The site on ribosomal protein eS6 from Halococcus offers an antibody little that is deep or greasy to grip. Its strands carry small side chains and polar amides, and acidic residues line its edges. A binder has to find enough packing there while replacing the hydrogen bonds that the surface would otherwise make with water.

The target sequence: MADFTVVVADPEDGAAYQNAVEGQDANRFIGRSIGEEVDGDAVGLDGYTLELTGGSDTAGRPMREDIAGPALNAVLLSGGTGFKPTRDGERKRVTVRGREVGDETQQINATITARGDRSIDELLDADDADEDDE

The starting antibody Fv: VH: EVQLVESGPSLVKPSQTLSLTCSVTGDSRRKYMWNWIRKFPGNKLEFMGYILSSGKTFYKPSLKSRISITRDTSKNQYFLQLNSVTAEDTATYYCARTEFGRGRYLGFIEYWGQGTSVTVSS VL: DIQMTQTTSSLSASLGDGITISCRASQDIQKLVNWYQQKPDGTVKLLIYYTSNLYSGVPSRFSGSGSGTDYSLTISNLEQEDIATYFCQQLYLALYTFGGGTKLEIK

Folding the sequences together gives this model.
């Protein structure tokens, strides 16, 4: 069963939130790729829309939006995610994760692209269970 | 009031296993991410790994062959085991909490323990 | 790995001054930067999350800014209690990394 974290950035409020998702909520992300949208209720943001902006796998490898599928690929990079050149024109073959969320995903980065009717504080307070005993 | 206290040996010999305990008091009913972080003698911080309330772990790749993070939820304790230590593992070790699962999603490490100093030396 | 570089390892300033501490990431981290304060006694506290948000209870003389690879922490109207080492931290990748720290001293 998929189990990973989702970091949600809110560009309007300048805030970020981190969520552990599992089960059916995690399944809403499986098969989605960087650049695609997911319903915010998967992370408790009912009525919001999220766009996937990045991620990393269980070995810490970054996901790259220009590489299709969920698998590892060895690619020649000139820069960007996964490689910082040390001199002008340097390229390196680097193993990176494709753009699709799968079973090897450890963290997904997303940003809010459409807001719902309720504020994030209201939604998070409504989900607050700090008095619950498990 | 949440309190995190690290405990364990202050001196470990090279090639042995370092074992530390994080004991949590004050609030343990919520789901959290439990992080282990260490500070080297140059004041440099290194994230080592975490364990989620589900039991899922993530480890720094360079440590993955030597590290284990586990928990005993009945005792509110979290454990770090680092095998085959060398002098380079001399550091102050912190356990630290990131809040999850209560409707507050904080993209940061909220509470840090006071740290426990570990020296690896013959 | 994303490297977080704080090129200034120590600063000296007077009470009442303003200072800025810089942090550079080895790649674009989409503003996913936090700032922590470590007091001389070893205590670590969160100051700023997601580039510019003040954590609860942090004085408004602290502020953060930045984008892309370049981020900064500004402390205005320095007070004695601000003597500490300041660390940036990225959460863009699951492998969190910290800057090397900037030690602030009040002369």
């Amino acid at each position: 069963m998929a189990d990973f974290t989702v970091v949600v950035a809110d560009p309007e409020d300048g805030a970020a939130y981190q969520n552990a998702v599992e089960g059916q909520d995690a399944n809403r992300f499986i098969g989605r790729s960087i650049g695609e949208e997911v319903d915010g209720d998967a992370v408790g943001l009912d009525g919001y829309t999220l766009e996937l902006t990045g991620g990393s796998d269980t070995a810490g490898r970054p996901m790259r939006e220009d590489i299709a599928g969920p698998a590892l690929n060895a690619v020649l990079l000139s820069g960007g995610t996964g490689f910082k050149p040390t001199r002008d024109g340097e390229r390196k073959r680097v193993t990176v994760r494709g753009r699709e969320v799968g079973d090897e995903t450890q963290q997904i980065n997303a940003t809010i692209t459409a807001r719902g009717d309720r504020s994030i504080d209201e939604l998070l307070d409504a989900d607050d269970a700090d008095e619950d005993d498990e | 009031e949440v309190q995190l206290v690290e405990s364990g040996p202050s001196l470990v010999k090279p090639s042995q296993t370092l074992s530390l305990t994080c004991s949590v008091t004050g609030d343990s009913r919520r789901k959290y991410m439990w992080n282990w972080i260490r500070k080297f003698p140059g004041n440099k911080l290194e994230f080592m790994g975490y364990i989620l309330s589900s039991g899922k772990t993530f480890y720094k790749p360079s440590l993955k062959s030597r590290i284990s993070i586990t928990r005993d939820t009945s005792k509110n304790q979290y454990f770090l085991q680092l095998n085959s230590v060398t002098a380079e593992d001399t550091a102050t070790y912190y356990c630290a909490r990131t809040e999850f699962g209560r409707g507050r999603y904080l993209g940061f490490i909220e509470y840090w323990g006071q740290g426990t100093s570990v020296t690896v030396s013959s | 790995d994303i490297q977080m570089t704080q090129t200034t390892s120590s600063l000296s300033a007077s009470l009442g001054d303003g200072i800025t501490i810089s942090c550079r990431a080895s790649q674009d981290i989409q503003k996913l930067v936090n700032w922590y304060q470590q007091k001389p006694d070893g205590t670590v506290k969160l100051l700023i999350y997601y580039t510019s948000n003040l954590y609860s209870g942090v004085p408004s003389r602290f502020s953060g800014s930045g984008s892309g690879t370049d981020y900064s922490l500004t402390i205005s109207n320095l007070e004695q209690e601000d003597i500490a080492t300041y660390f940036c931290q990225q959460l863009y990748l699951a492998l969190y990394t910290f800057g090397g720290g900037t030690k602030l001293e009040i002369k």

All the structures here are computer models, and the binding outcomes are predicted from them rather than measured. Binder residues carry H: or L: for the heavy or light chain, numbered sequentially along each, and target residues have no prefix. Each trial modifies the parent, the best design so far.

## Trial 1: Three loops at once

The substitutions are H:F58T, H:G107T and L:A94V. In the parent, H:F58 packs against T58, G60 and Q106, and H:G107 grazes A16 to Q18. L:A94 rests on Q106 and hydrogen-bonds to S56 through its backbone.

The variant is predicted to bind far less avidly than the parent, and no reliable pose emerges. Losing the aromatic ring could be responsible, as could crowding from either new branched side chain at H:107 and L:94.

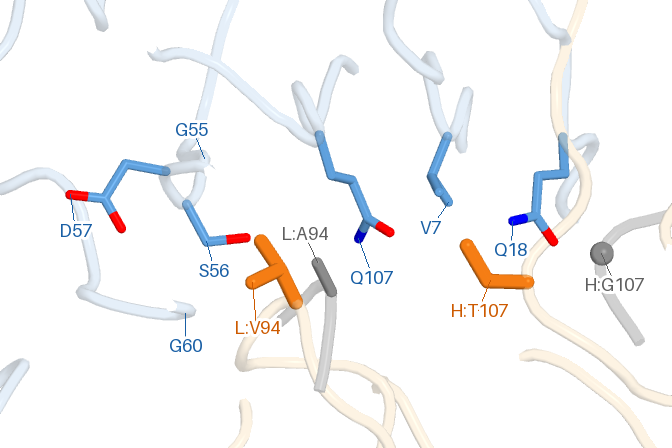
L:A94V and H:G107T near Q18, S56 and Q107, with the variant laid onto the parent's pose, old side chains gray, new ones orange and target residues blue. Only one of the repeated predictions is pictured each time, with dashes for its possible hydrogen bonds; the text goes by what most predictions agree on, which may be fewer bonds.

## Trial 2: A hydroxyl in CDR-H2

H:Y50F removes the hydroxyl from a tyrosine that hydrogen-bonds to Q106.

The predicted verdict is an equivalent binder, so the parent stays. The phenylalanine only brushes T5. Elsewhere, H:M33 gains packing with Q18 and H:P61 with T58, while L:L93 loses P62. The hydrogen bond may be worth little, or these shifts may offset its loss.

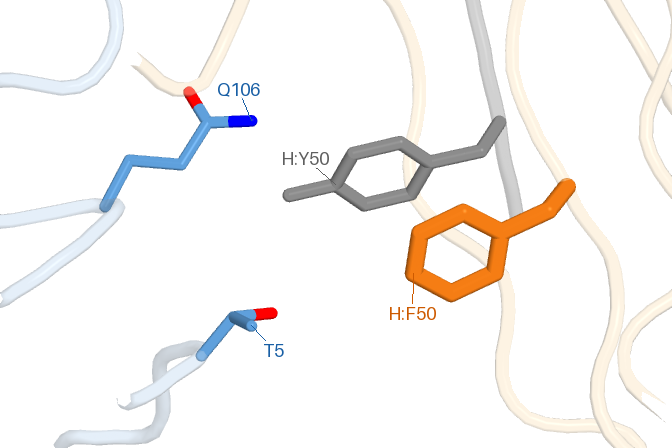
H:Y50F beside T5 and Q106.

## Trial 3: Exchanging hydrophobic side chains

This trial combines H:F100L, H:L106V and L:L93M. H:F100 lies across Q18, N19 and A20, H:L106 hardly reaches Q18, and L:L93 sits against S56 and P62.

Versus the parent, the variant is predicted to be the stronger binder, and all three substitutions carry forward. H:L100 keeps Q18 and A20, H:V106 packs against A16, and L:M93 keeps P62. H:R30 also gains a salt bridge with D128. Smaller side chains may help CDR-H3 settle against the strand, though no single substitution can take the credit.

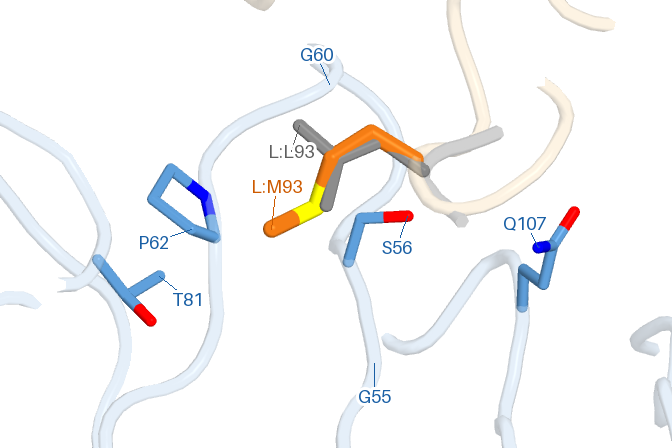
L:L93M with S56, P62 and neighboring target residues.

## Trial 4: A ring in CDR-L3

L:L91F changes a leucine whose contact in the current parent is a backbone hydrogen bond to Q107.

According to the structural model, the substitution increases binding, and it joins the parent. L:F91 keeps the hydrogen bond and packs against V7, although L:Y92 loses its packing with N109. The larger ring probably does a better job of covering V7, one of the site's few greasy side chains.

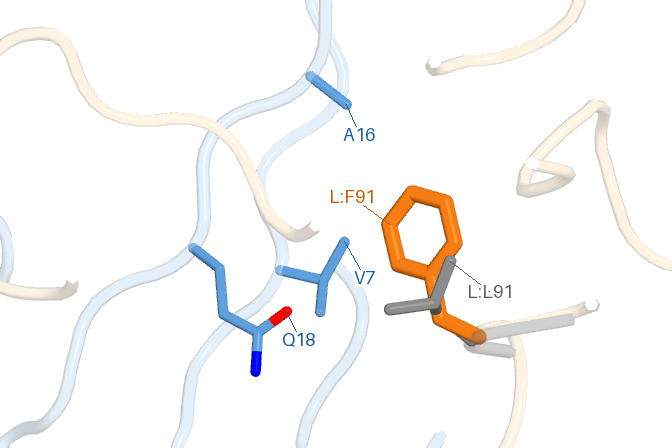
L:L91F near V7, A16 and Q18.

## Trial 5: Serine to methionine

H:S54M replaces a serine that hydrogen-bonds to D3.

In this variant, the binder's predicted hold on the target is weaker. The methionine packs against A20, and H:K56 forms a salt bridge with D3, but the serine's bond is gone. A small hydrogen-bond donor seems to suit this acidic spot better than a long nonpolar chain.

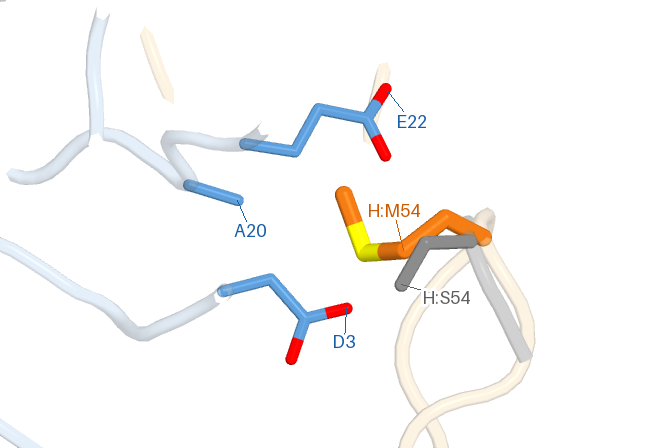
H:S54M near D3, A20 and E22.

## Trial 6: Bulk and charge

Here the substitutions are H:L100W, H:G103I and L:Y50K. H:L100 packs against Q18, H:G103 skims N19, L124, D127 and D128, and L:Y50 covers G14, A15 and A16.

The variant is expected to bind far less avidly than the parent, with no trustworthy pose. Added bulk may crowd CDR-H3, and lysine lacks tyrosine's flat face for covering small residues, but these effects cannot be separated.

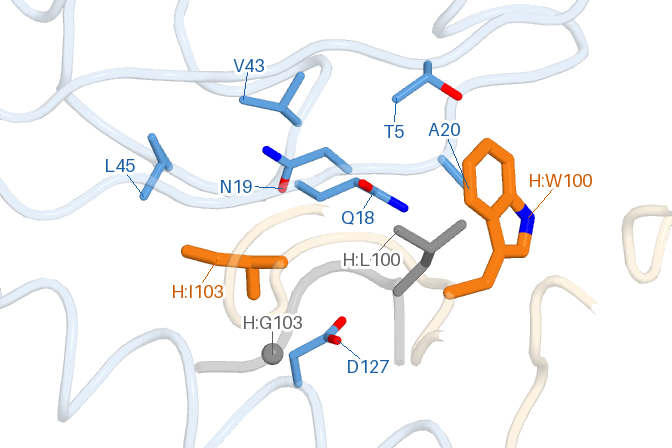
H:G103I and H:L100W near Q18, N19, A20, V43 and D127.

## Trial 7: Two aspartates and an alanine

This trial makes H:K56D, H:E99D and H:G101A. H:K56 lies against D3 and hydrogen-bonds to the backbones of D3 and T105. H:E99 has no stable target contact, and H:G101 lightly touches Q18 to A20 and E131.

The computed verdict is a severely impaired binder, without a dependable pose. Aspartate at H:56 is a plausible cause, since it cannot donate lysine's hydrogen bonds and puts negative charge beside D3. Either CDR-H3 substitution could also contribute.

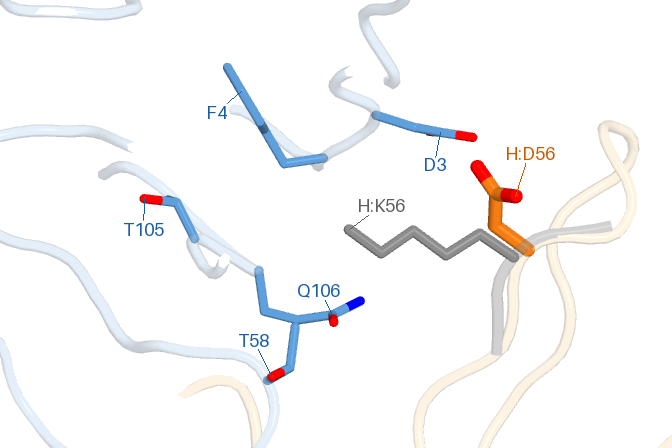
H:K56D near D3, T105 and Q106, with the variant laid onto the parent's pose.

## Trial 8: An arginine and an alanine

H:R102Y is paired with L:A94L. The arginine forms a salt bridge with D25, packs against D127 and hydrogen-bonds to N19 through its backbone. L:A94 still meets S56 and Q106.

Versus the parent, this is predicted to be a much weaker binder, and the model finds no convincing pose. Tyrosine gives up a positive charge among acids, and leucine may be too large for L:94. Both variants that enlarge L:A94 fare badly, but neither tests that change alone.

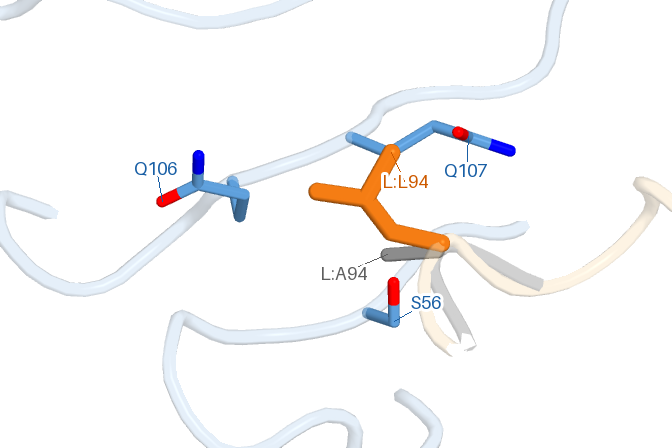
L:A94L beside S56, Q106 and Q107.

## Trial 9: Light-chain tyrosines

The substitutions are L:Y50W and L:Y92Q. L:Y50 lies over G14 to A16, while the backbone of L:Y92 hydrogen-bonds to Q107 and N109.

According to the model, the pair sharply decreases binding. Yet L:W50 covers the same residues plus A9, and L:Q92 keeps the backbone bonds. The contacts do not explain this result.

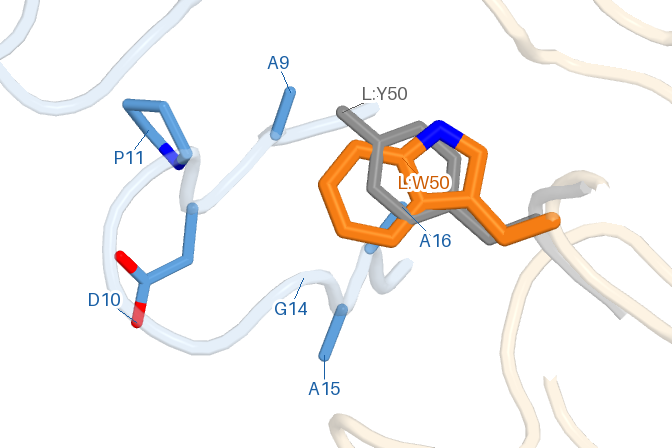
L:Y50W near A9, G14, A15 and A16.

## Trial 10: A lysine in CDR-H1

H:K31L replaces a lysine that makes only glancing contact with A20, E22 and E131.

The binder's predicted hold is much weaker, and the leucine finds no lasting contact. Charges attract over a distance, so the lysine may complement the two glutamates even without sitting tightly against them.

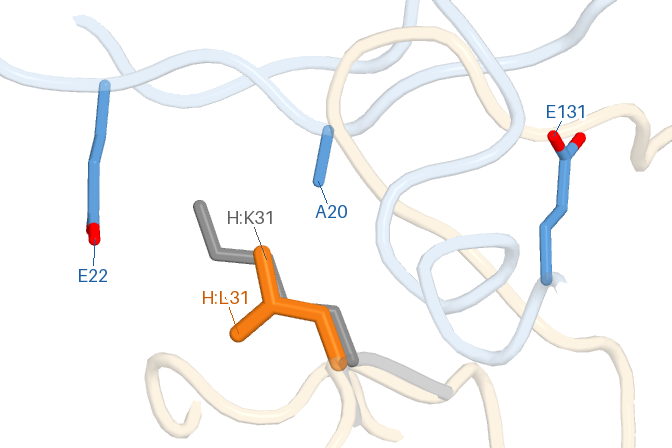
H:K31L near A20, E22 and E131.

## Trial 11: Tyrosine to glycine

H:Y105G removes a ring that only brushes A16, Y17, Q18 and L124 in the parent.

The variant is predicted to bind more avidly and becomes the new parent. The glycine itself just grazes A16, but H:G101 gains a backbone-to-backbone hydrogen bond with Q18. Shedding a loosely packed ring and adding flexibility may let the loop align with the target's strand.

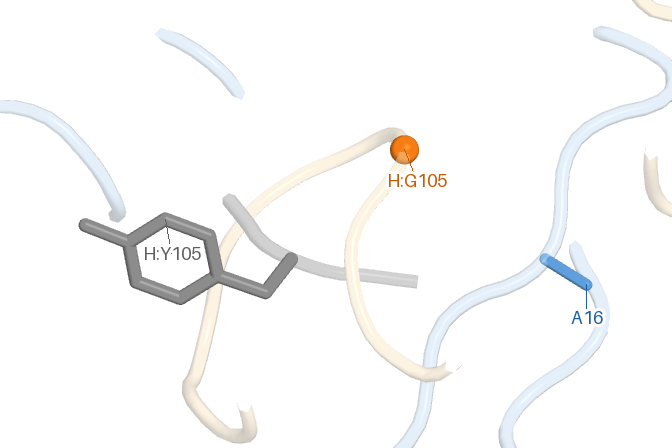
H:Y105G near A16, with the previous binder laid onto the new pose.

## Trial 12: Proline in CDR-H3

H:L100P changes the leucine that packs against Q18.

The predicted verdict is a greatly impaired binder. Proline scarcely reaches Q18, and although H:V106 gains packing with Y17, H:K56 loses its bond to the T105 backbone. Proline restricts the main chain and has no amide hydrogen, which may suit a loop running along a strand poorly.

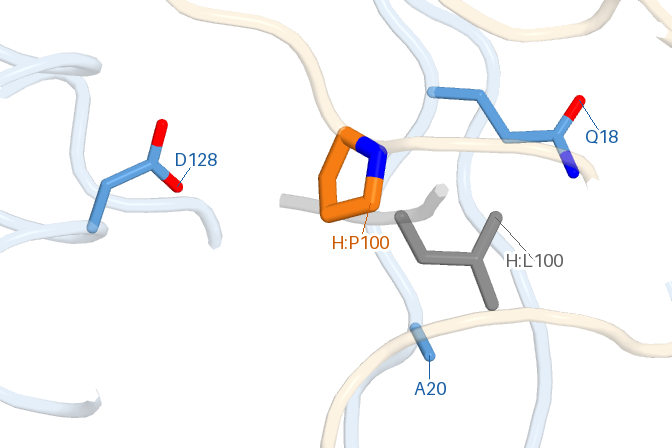
H:L100P near Q18, A20 and D128.

## Trial 13: Around G14 to Q18

This trial combines H:V106I, H:F108Y and L:N53R. H:V106 shares a backbone-to-backbone hydrogen bond with Q18, H:F108 skims A16 and Y17, and L:N53 hydrogen-bonds to the G14 backbone.

Versus the parent, the variant is expected to be the weaker binder. H:I106 packs against A16 and Y17 but loses the bond to Q18, H:Y108 makes no consistent contact, and L:R53 merely brushes D13 to A15. H:R102 gains packing and a salt bridge with D128, which apparently do not make up for the lost bonds to the target's backbone.

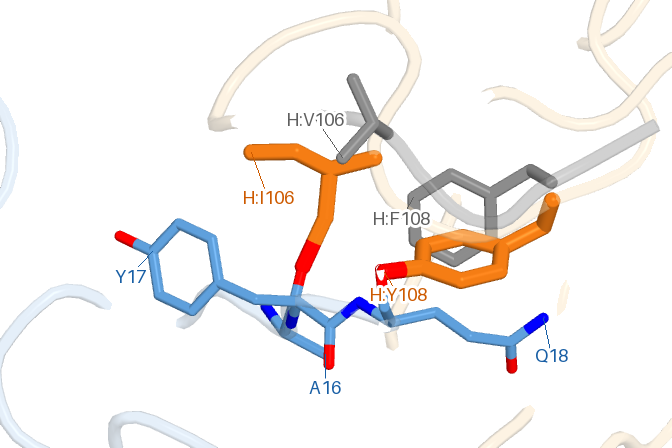
H:V106I and H:F108Y near A16, Y17 and Q18.

## Trial 14: A glycine and a leucine

H:F108G comes with L:M93L, which restores the starting residue. H:F108 only skims A16 and Y17, and L:M93 packs against P62.

According to the model, the pair increases binding, and both are kept. H:G108 has no steady contact, while L:L93 packs against S56 as well as P62. H:L100 extends its packing to N19 and A20, and the H:G103 backbone hydrogen-bonds to N19. Removing another ring may let CDR-H3 sit closer, though the leucine could equally account for the gain.

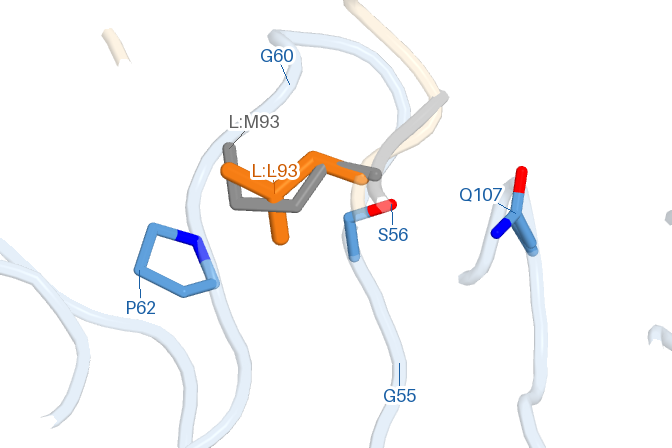
L:M93L with S56, P62 and neighboring target residues.

## What this target wants

The best design is the variant from trial 14, which differs from the start by H:F100L, H:Y105G, H:L106V, H:F108G and L:L91F. It has a confidently modeled interface and is predicted to bind far better than the starting antibody.

Its sequence: VH: EVQLVESGPSLVKPSQTLSLTCSVTGDSRRKYMWNWIRKFPGNKLEFMGYILSSGKTFYKPSLKSRISITRDTSKNQYFLQLNSVTAEDTATYYCARTELGRGRGVGGIEYWGQGTSVTVSS VL: DIQMTQTTSSLSASLGDGITISCRASQDIQKLVNWYQQKPDGTVKLLIYYTSNLYSGVPSRFSGSGSGTDYSLTISNLEQEDIATYFCQQFYLALYTFGGGTKLEIK

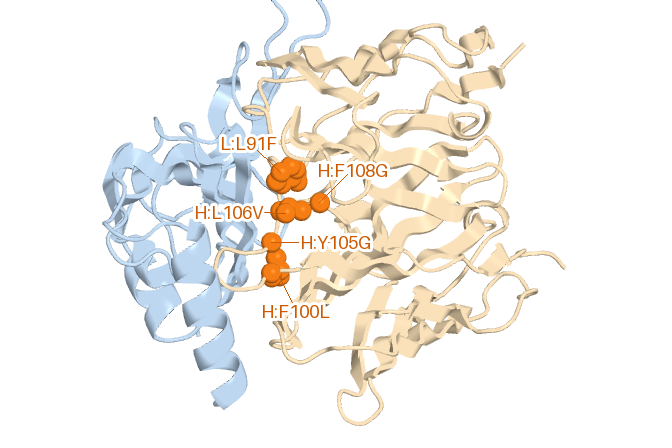
The whole final complex, with the target pale blue, the binder pale orange and side chains that differ from the start as orange spheres.

The predictions favor a lean CDR-H3 whose backbone hydrogen-bonds along Q18 to A20, with leucine at H:100 and glycine at H:105. Aromatic rings fit where they have a surface to cover: L:F91 on V7, L:Y50 over A9 and G14 to A16, and H:F58 against T58 to G60 and Q106. CDR-L3 adds backbone bonds to S56, Q107 and N109, with leucine at L:93 against P62.

Around the acidic rim, the models favor positive charges and hydrogen-bond donors. H:K31 pairs with E22, H:R102 with D127, and H:R30 and H:R104 with D128, while H:S54 and H:K56 engage D3. The hydroxyl of H:Y50 appears dispensable.

The predictions argue most directly against proline at H:100 and long nonpolar side chains at H:31 or H:54. With less certainty, because these came in combinations, they also discourage an acid at H:56, losing the charge at H:102, replacing L:Y50, and adding bulk at L:94 or the CDR-H3 glycines.